# Substitutions in a Minibinder Against a Clostridial Carbonic Anhydrase

The target was a carbonic anhydrase from Clostridia.

Target sequence: MSRCHACVLTCMDYRIQYPVSRWLENKGLKENYDYIALPGASRNFLSEGKVAMIETSIRLHQIKEVYLIHHEDCGAYGLGNLPVEEQLKRQEEDMRQAAQVIKARYPHLVIHLVFVHLDGSILEV

Starting binder sequence: GRVEATVDLSRFRGNPRAAARTRRLLARRLAGADEFSVEYSGAPSPRVARSFDRSLRARVRRLRQ

This is the structural model for those sequences.
Amino acid sequence: MSRCHACVLTCMDYRIQYPVSRWLENKGLKENYDYIALPGASRNFLSEGKVAMIETSIRLHQIKEVYLIHHEDCGAYGLGNLPVEEQLKRQEEDMRQAAQVIKARYPHLVIHLVFVHLDGSILEV
Amino acid sequence: GRVEATVDLSRFRGNPRAAARTRRLLARRLAGADEFSVEYSGAPSPRVARSFDRSLRARVRRLRQ
């Protein structure tokens, strides 16, 4: 029976795939997380108010942590012409709201809010 | 709050403008945090990581003044 430690909900953007995978490996999560890649990442929870995308991971793999991973120049936000600090501020607001939705149903989960710059540097906020 | 940053210095090889940009962006975010930590990977030598770190922290201090 397979268990894994985390569920990662990230953007589909190809530019961040390598930095994200390396960062997760360095956190000890190699081969130990479910991976969900969607345009706009956790913003998808807010428009529908649903955590269904991660519930399979919770039920079947008994995960303990969730990583919500957003990034600079995300096409789903359309804010790439703004200073990157403004992009982060807007996306951090959404990540925190999504975390509250998840915590309301699954208070035991540890939730990580992550922002990836296009140069591959990563902030956990 | 607390902010944890990770910087892959290998992505800046031959690109000082990208390194400077990342330093500016990180410094702004870190200056607003109560606590922060920075981890470095991919440096061609320990000196490169120390130099970037020193410059980053100097900028954070200026922004906090």

All structures and changes in binding described here were predicted by computation rather than measured.

## Round 1: R11H

The binder substitution R11H ranked worse than the starting design, which remained the parent sequence. From a binder loop, R11 had donated hydrogen bonds to the backbone of target L118 and D119 and rested against D119 and G120. With histidine, the complex could not be modelled reliably. The shorter, mostly neutral side chain probably could not replace arginine as a donor to those carbonyls.

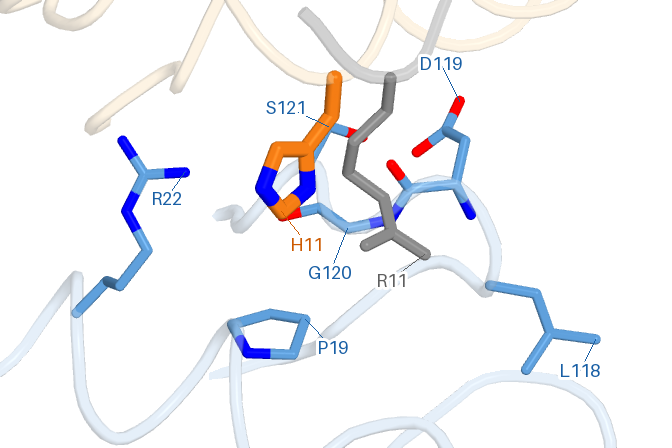
R11H, with the old side chain in gray, the new one in orange, and target residues including L118, D119 and G120 in blue. Throughout, dashed lines are the polar contacts of just the one model drawn; the text follows the consensus of the predictions, so the two can differ.

## Round 2: F12L

Predicted binding was stronger with F12L, and this variant became the parent sequence. In the same binder loop, F12 had leaned on target D119, whereas leucine made no persistent contact. Elsewhere, binder L26 gained packing against target S121, binder R11 lost its packing against D119, and binder R29 was no longer near the like charge of target R96. A smaller side chain may have let the binder settle differently, although the contacts offered no clear explanation.

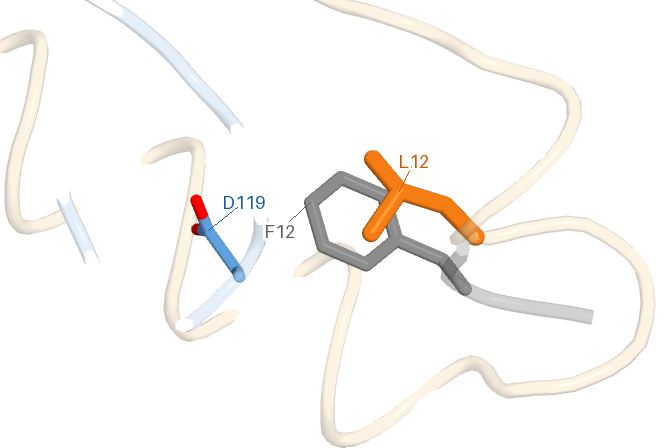
F12L beside target D119.

## Round 3: R11K

The calculation disfavored R11K, and arginine was retained. In the parent sequence, R11 hydrogen-bonded to the backbone of target D119 and lay against G120. Lysine only grazed these residues, and binder L26 lost its contact with target S121. Since the charge was unchanged, the site appeared to prefer arginine's flat guanidinium group, with its longer reach and multiple donors.

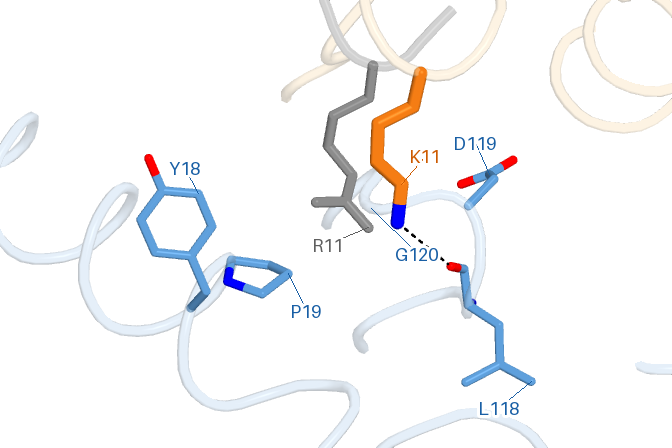
R11K near target L118, D119 and G120.

## Round 4: E4F

E4F ranked far worse than the parent sequence and was dropped. E4, on the binder's first strand, had formed a backbone hydrogen bond with target E124, which brought two negative side chains together. Phenylalanine removed one of those charges, yet no dependable binding arrangement emerged. A hydrophobic ring was perhaps a poor match for such polar surroundings.

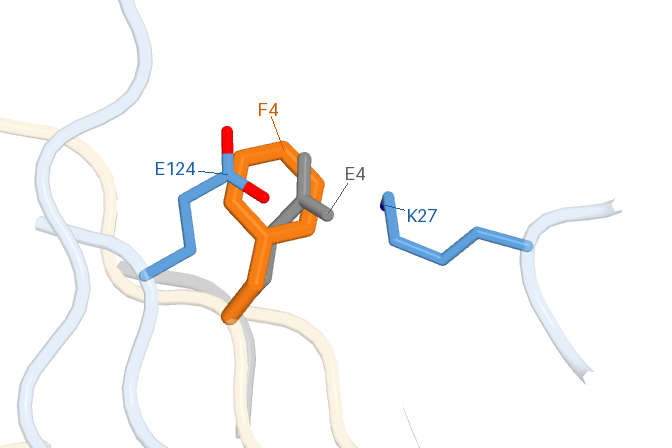
E4F superimposed on the parent's pose, with target K27 and E124.

## Round 5: E4W

With E4W, predicted binding was again much weaker, so glutamate stayed. The binder's placement was too uncertain to show whether its backbone pairing with target E124 survived. The two aromatic variants suggested that relieving charge repulsion was not enough when the replacement was bulky and largely nonpolar.

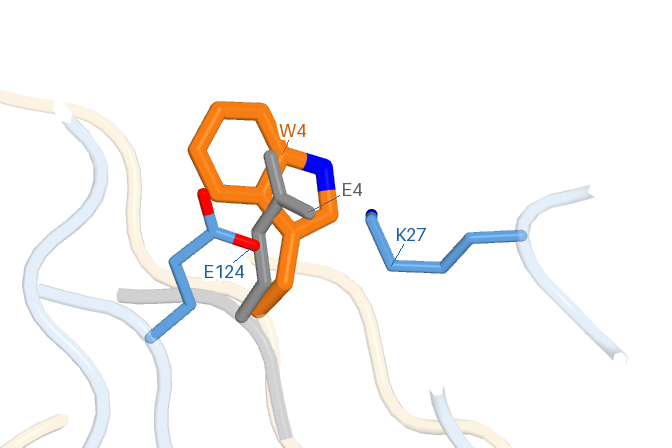
E4W alongside target K27 and E124.

## Round 6: T6D

T6D was expected to reduce affinity sharply and was not kept. Farther along the binder's first strand, T6 had both packed against and hydrogen-bonded to target W23, while its backbone paired with target I122. The variant gave no trustworthy complex. Aspartate lacks threonine's methyl group and is less suited to a β-strand, so it may have disturbed the packing and the pairing together.

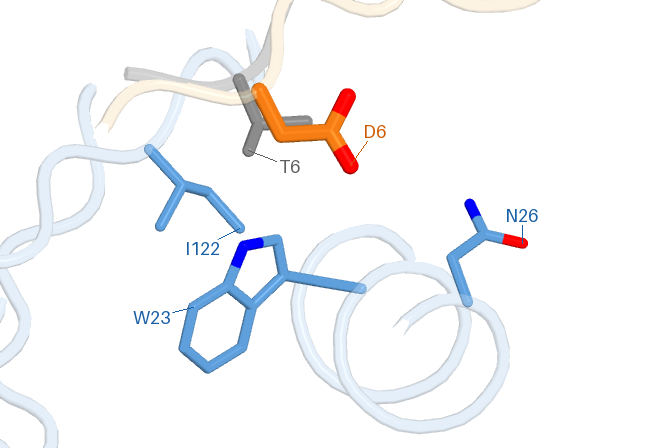
T6D overlaid on the parent's pose, with target W23, N26 and I122.

## Round 7: R11F

R11F was strongly disfavored by the calculation, leaving the parent sequence unchanged. No reliable contacts could be assigned, but a phenyl ring cannot donate the hydrogen bond that arginine had made to the backbone of target D119. Together with histidine and lysine, this result pointed to a need for both reach and hydrogen-bonding geometry at binder position 11.

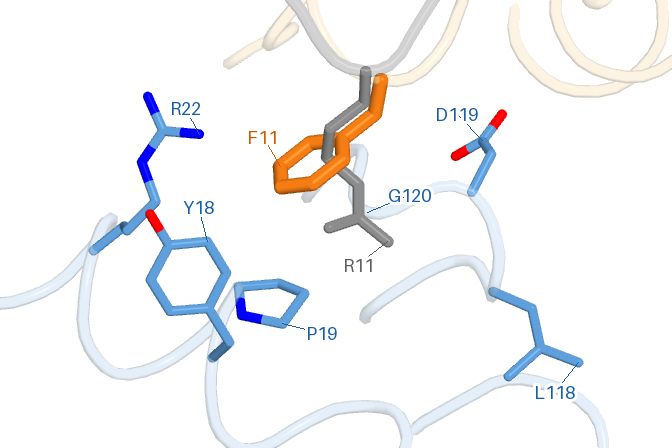
R11F among target Y18, P19, R22, L118, D119 and G120.

## Round 8: R29W

Predicted binding fell steeply with R29W, which was discarded. On the binder's first helix, R29 had packed against target L88 and L123 and formed a salt bridge with E92. Arginine suits such a mixed surface because it carries a charge at the end of a flexible hydrocarbon chain. The variant's binding mode was unresolved, but a rigid, neutral indole presumably could not fill both roles.

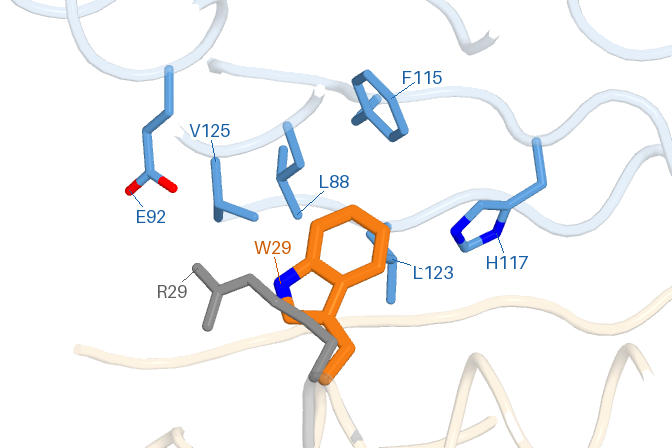
R29W placed on the parent's pose, with target residues including L88, E92 and L123.

## Round 9: T22K

The T22K variant ranked far below the parent sequence and was set aside. T22, also on the binder's first helix, had sat against target D119 and hydrogen-bonded to it. Although lysine could in principle pair with aspartate, the model found no convincing placement for the binder. The site probably had room for a compact hydroxyl-bearing residue but not for a long one.

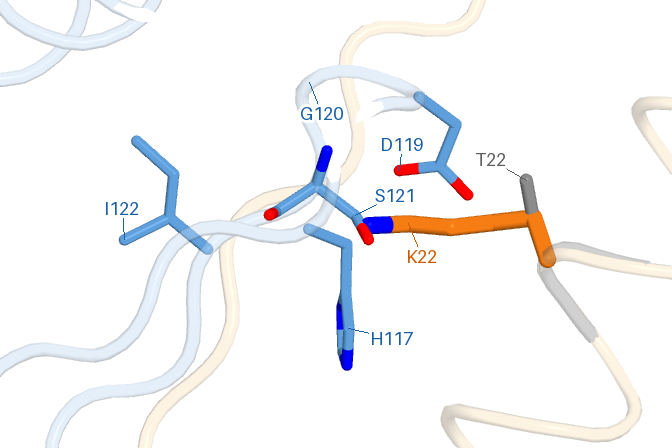
T22K superimposed on the parent's pose, near target H117, D119 and S121.

## Round 10: L26S

A large loss of affinity was predicted for L26S, so leucine remained. One helical turn beyond binder T22, L26 had covered target S121 and L123. Serine left the geometry of the complex in doubt. Being small and polar, it likely failed to supply the hydrophobic surface that leucine had presented to the target strand.

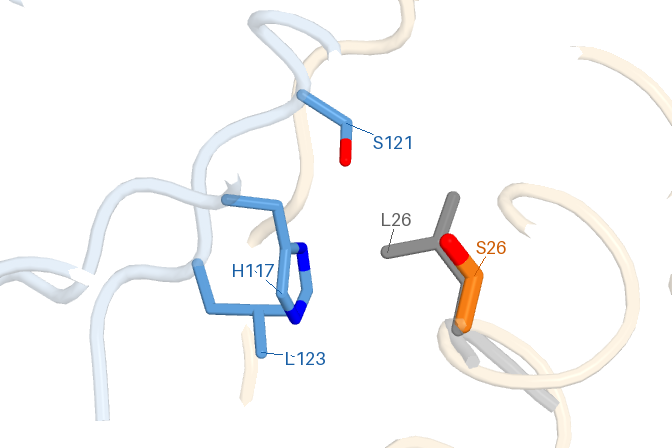
L26S overlaid on the parent's pose, with target H117, S121 and L123.

## Round 11: T22P

The calculation heavily disfavored T22P, and it was not carried forward. Proline has no hydroxyl to continue threonine's hydrogen bond with target D119, and it also lacks the backbone amide hydrogen used within a helix. Either could have mattered, and without a credible model of the complex the two effects could not be separated.

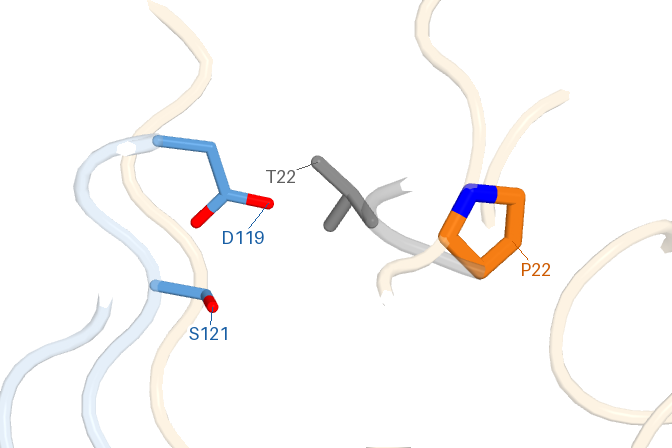
T22P beside target D119 and S121.

## Round 12: V3M

V3M left predicted binding about the same, and the parent sequence kept valine. On the binder's first strand, V3 had only brushed target L123, E124 and V125. The longer methionine packed against L123 and V125, but binder L26 lost its contacts with target S121 and L123. The gain in one place may simply have offset the loss in another.

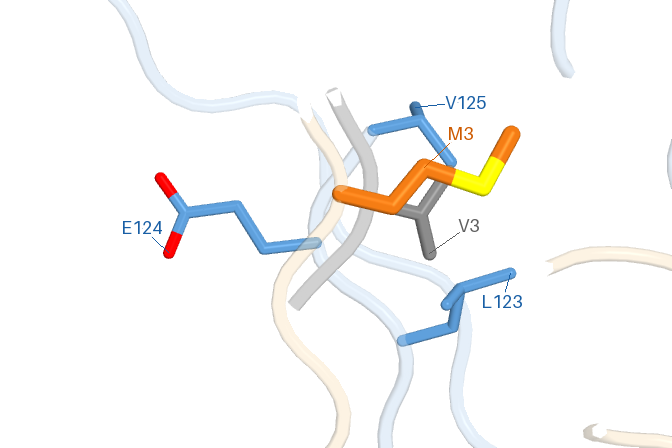
V3M next to target L123, E124 and V125.

## Round 13: L26N

L26N ranked much worse and was rejected. Asparagine is closer to leucine in size than serine is, yet this variant also could not be positioned with confidence. That suggested the contact with target S121 and L123 depended on nonpolar character, since an amide is costly to bury without hydrogen-bonding partners.

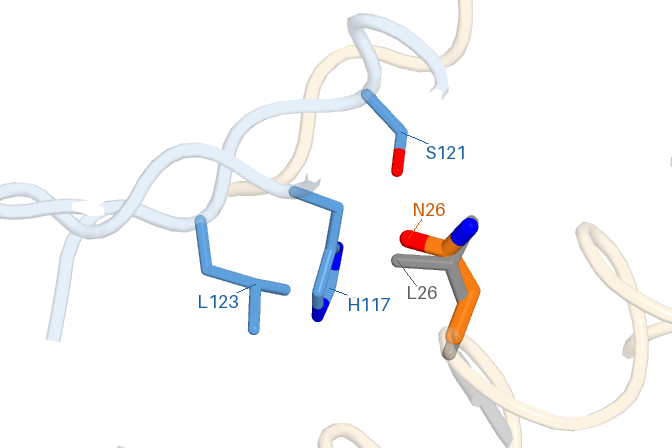
L26N placed on the parent's pose, with target H117, S121 and L123.

## Round 14: L26K

L26K was expected to reduce affinity greatly, and leucine again stayed. Lysine has a long hydrocarbon segment, but taking leucine's place against target S121 and L123 would probably have partly buried its charge. No well-defined complex was available to confirm this. All three polar replacements were consistent with a hydrophobic requirement at binder position 26.

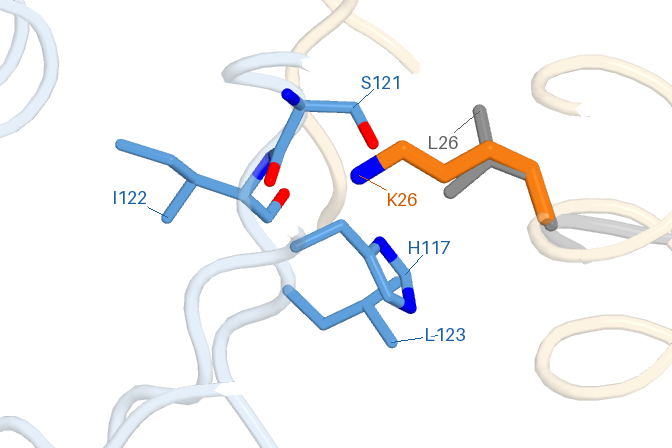
L26K overlaid on the parent's pose, with target H117, S121, I122 and L123.

## Round 15: L25D

Predicted binding was weaker with L25D, which was not adopted. L25, on the binder's first helix, had contacted target V84 and H117. Aspartate kept only the V84 contact and placed a negative charge near target E85. Binder R11 regained packing against target D119, while binder L26 lost it against S121. Charge repulsion and reduced nonpolar contact plausibly accounted for the decline.

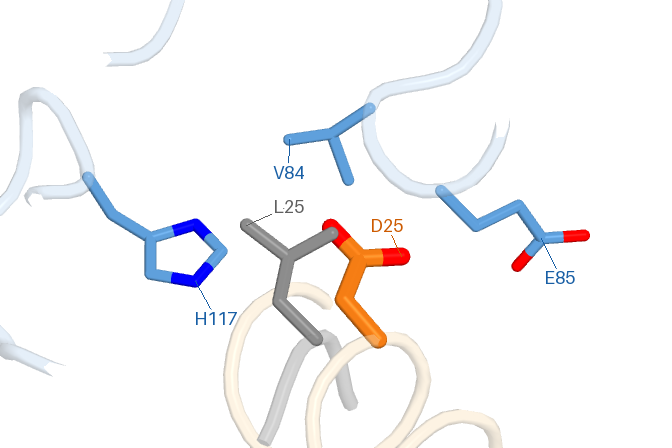
L25D near target V84, E85 and H117.

## Round 16: R2N

R2N ranked level with the parent sequence, which was retained. Near the start of the binder's first strand, arginine and asparagine alike made only glancing contact with target E124 and V125. Binder R11 picked up packing against target D119 without evident benefit. Position 2 seemed too peripheral for its charge to matter.

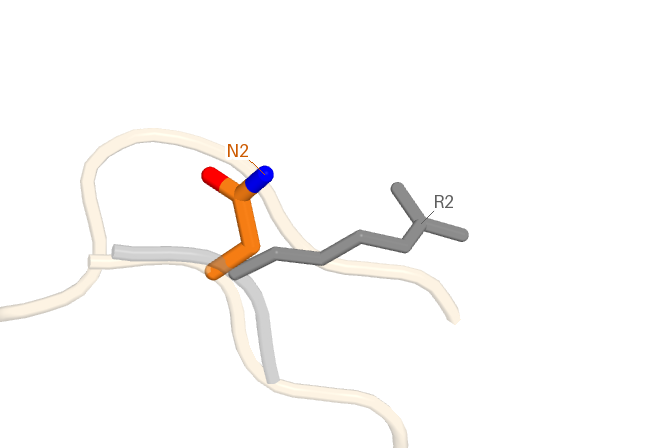
R2N, with no target residue near enough to be shown.

## Round 17: E4R

E4R was strongly favored by the calculation and entered the parent sequence alongside F12L. Arginine preserved the backbone hydrogen bond with target E124 and replaced the neighboring like charges with a salt bridge. Binder V3 also gained packing against target V125, although binder R29 again approached the positive target R96. Turning repulsion into attraction probably explained why arginine ranked so differently from phenylalanine and tryptophan, which offered no complementary charge.

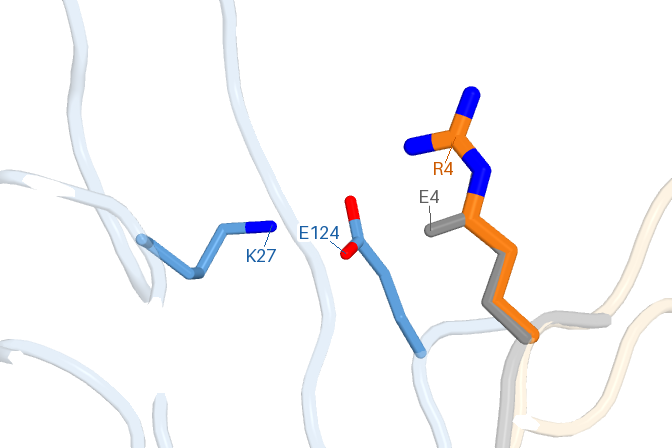
E4R alongside target K27 and E124.

## Round 18: R2P

No appreciable change in affinity was predicted for R2P, so arginine was kept. Like its predecessor, proline scarcely met target E124 and V125. Tolerance of a residue that usually disrupts strands supported the view that binder position 2 lay outside the important backbone pairing.

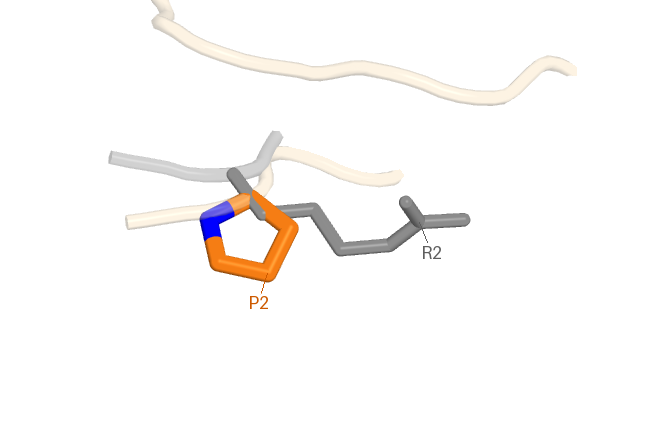
R2P, with no target residue within drawing distance.

## Round 19: A18L

A18L was expected to enhance affinity and was incorporated into the parent sequence. On the binder's first helix, A18 had made no lasting contact with the target, whereas leucine reached D119 and packed against it. Leucine is well suited to helices, and it probably extended the contact surface around a target residue already held by binder R11 and T22.

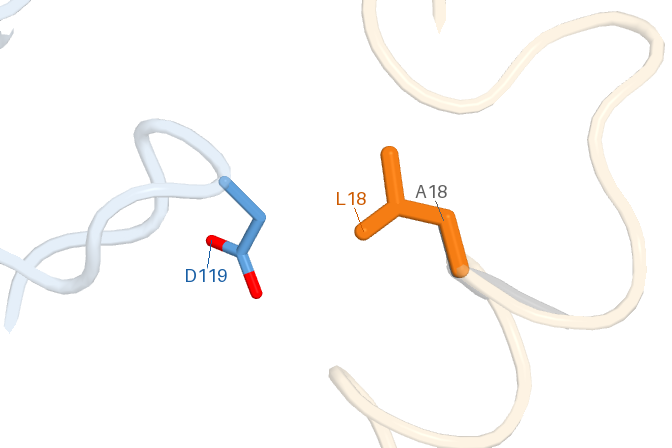
A18L beside target D119.

## The design with F12L+E4R+A18L

The highest-ranked variant carried F12L+E4R+A18L, and its predicted binding was far stronger than that of the starting design.

Final binder sequence: GRVRATVDLSRLRGNPRLAARTRRLLARRLAGADEFSVEYSGAPSPRVARSFDRSLRARVRRLRQ

Its interface was modelled with confidence. Binder R4 retained the backbone hydrogen bond to target E124, but the salt bridge seen in round 17 was not evident, so the benefit of arginine may have reflected general charge complementarity more than a fixed ion pair.

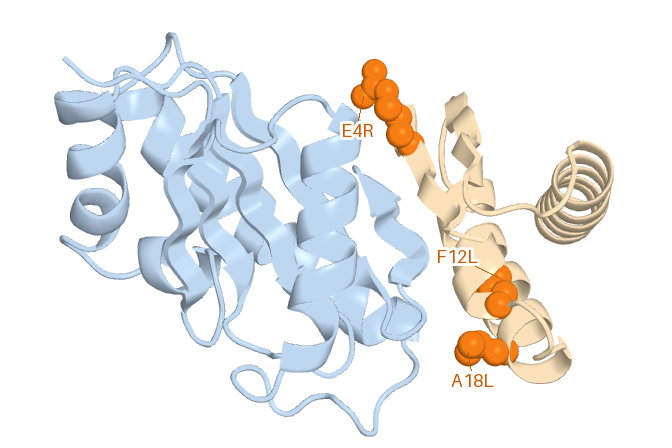
The final complex, with the target in pale blue, the binder in pale orange, and the substituted binder side chains R4, L12 and L18 as orange spheres.

## What this target wants from a binder

The predictions favored a binder strand paired with the backbone of target I122 and E124, carrying arginine at position 4 opposite E124 and threonine at position 6 against target W23. Around target D119, they favored binder arginine 11 as a donor to the backbone, a compact hydrogen-bonding threonine at 22, and leucine at 18 for added packing. Leucine was preferred to phenylalanine at binder position 12, for reasons that remained unclear.

Along the binder helix, the preferred side chains were hydrophobic at 25, against target V84 and H117, and at 26, against target S121 and L123. Binder arginine 29 combined packing on target L88 and L123 with a salt bridge to E92. Binder R21 and R28 formed modelled salt bridges with target E72 and E85, respectively, although neither was varied.

The calculation disfavored aromatic replacements at binder positions 4, 11 and 29, lysine at 11, aspartate at 6 and 25, lysine or proline at 22, and polar or charged residues at 26. It was largely indifferent to the substitutions tried at positions 2 and 3.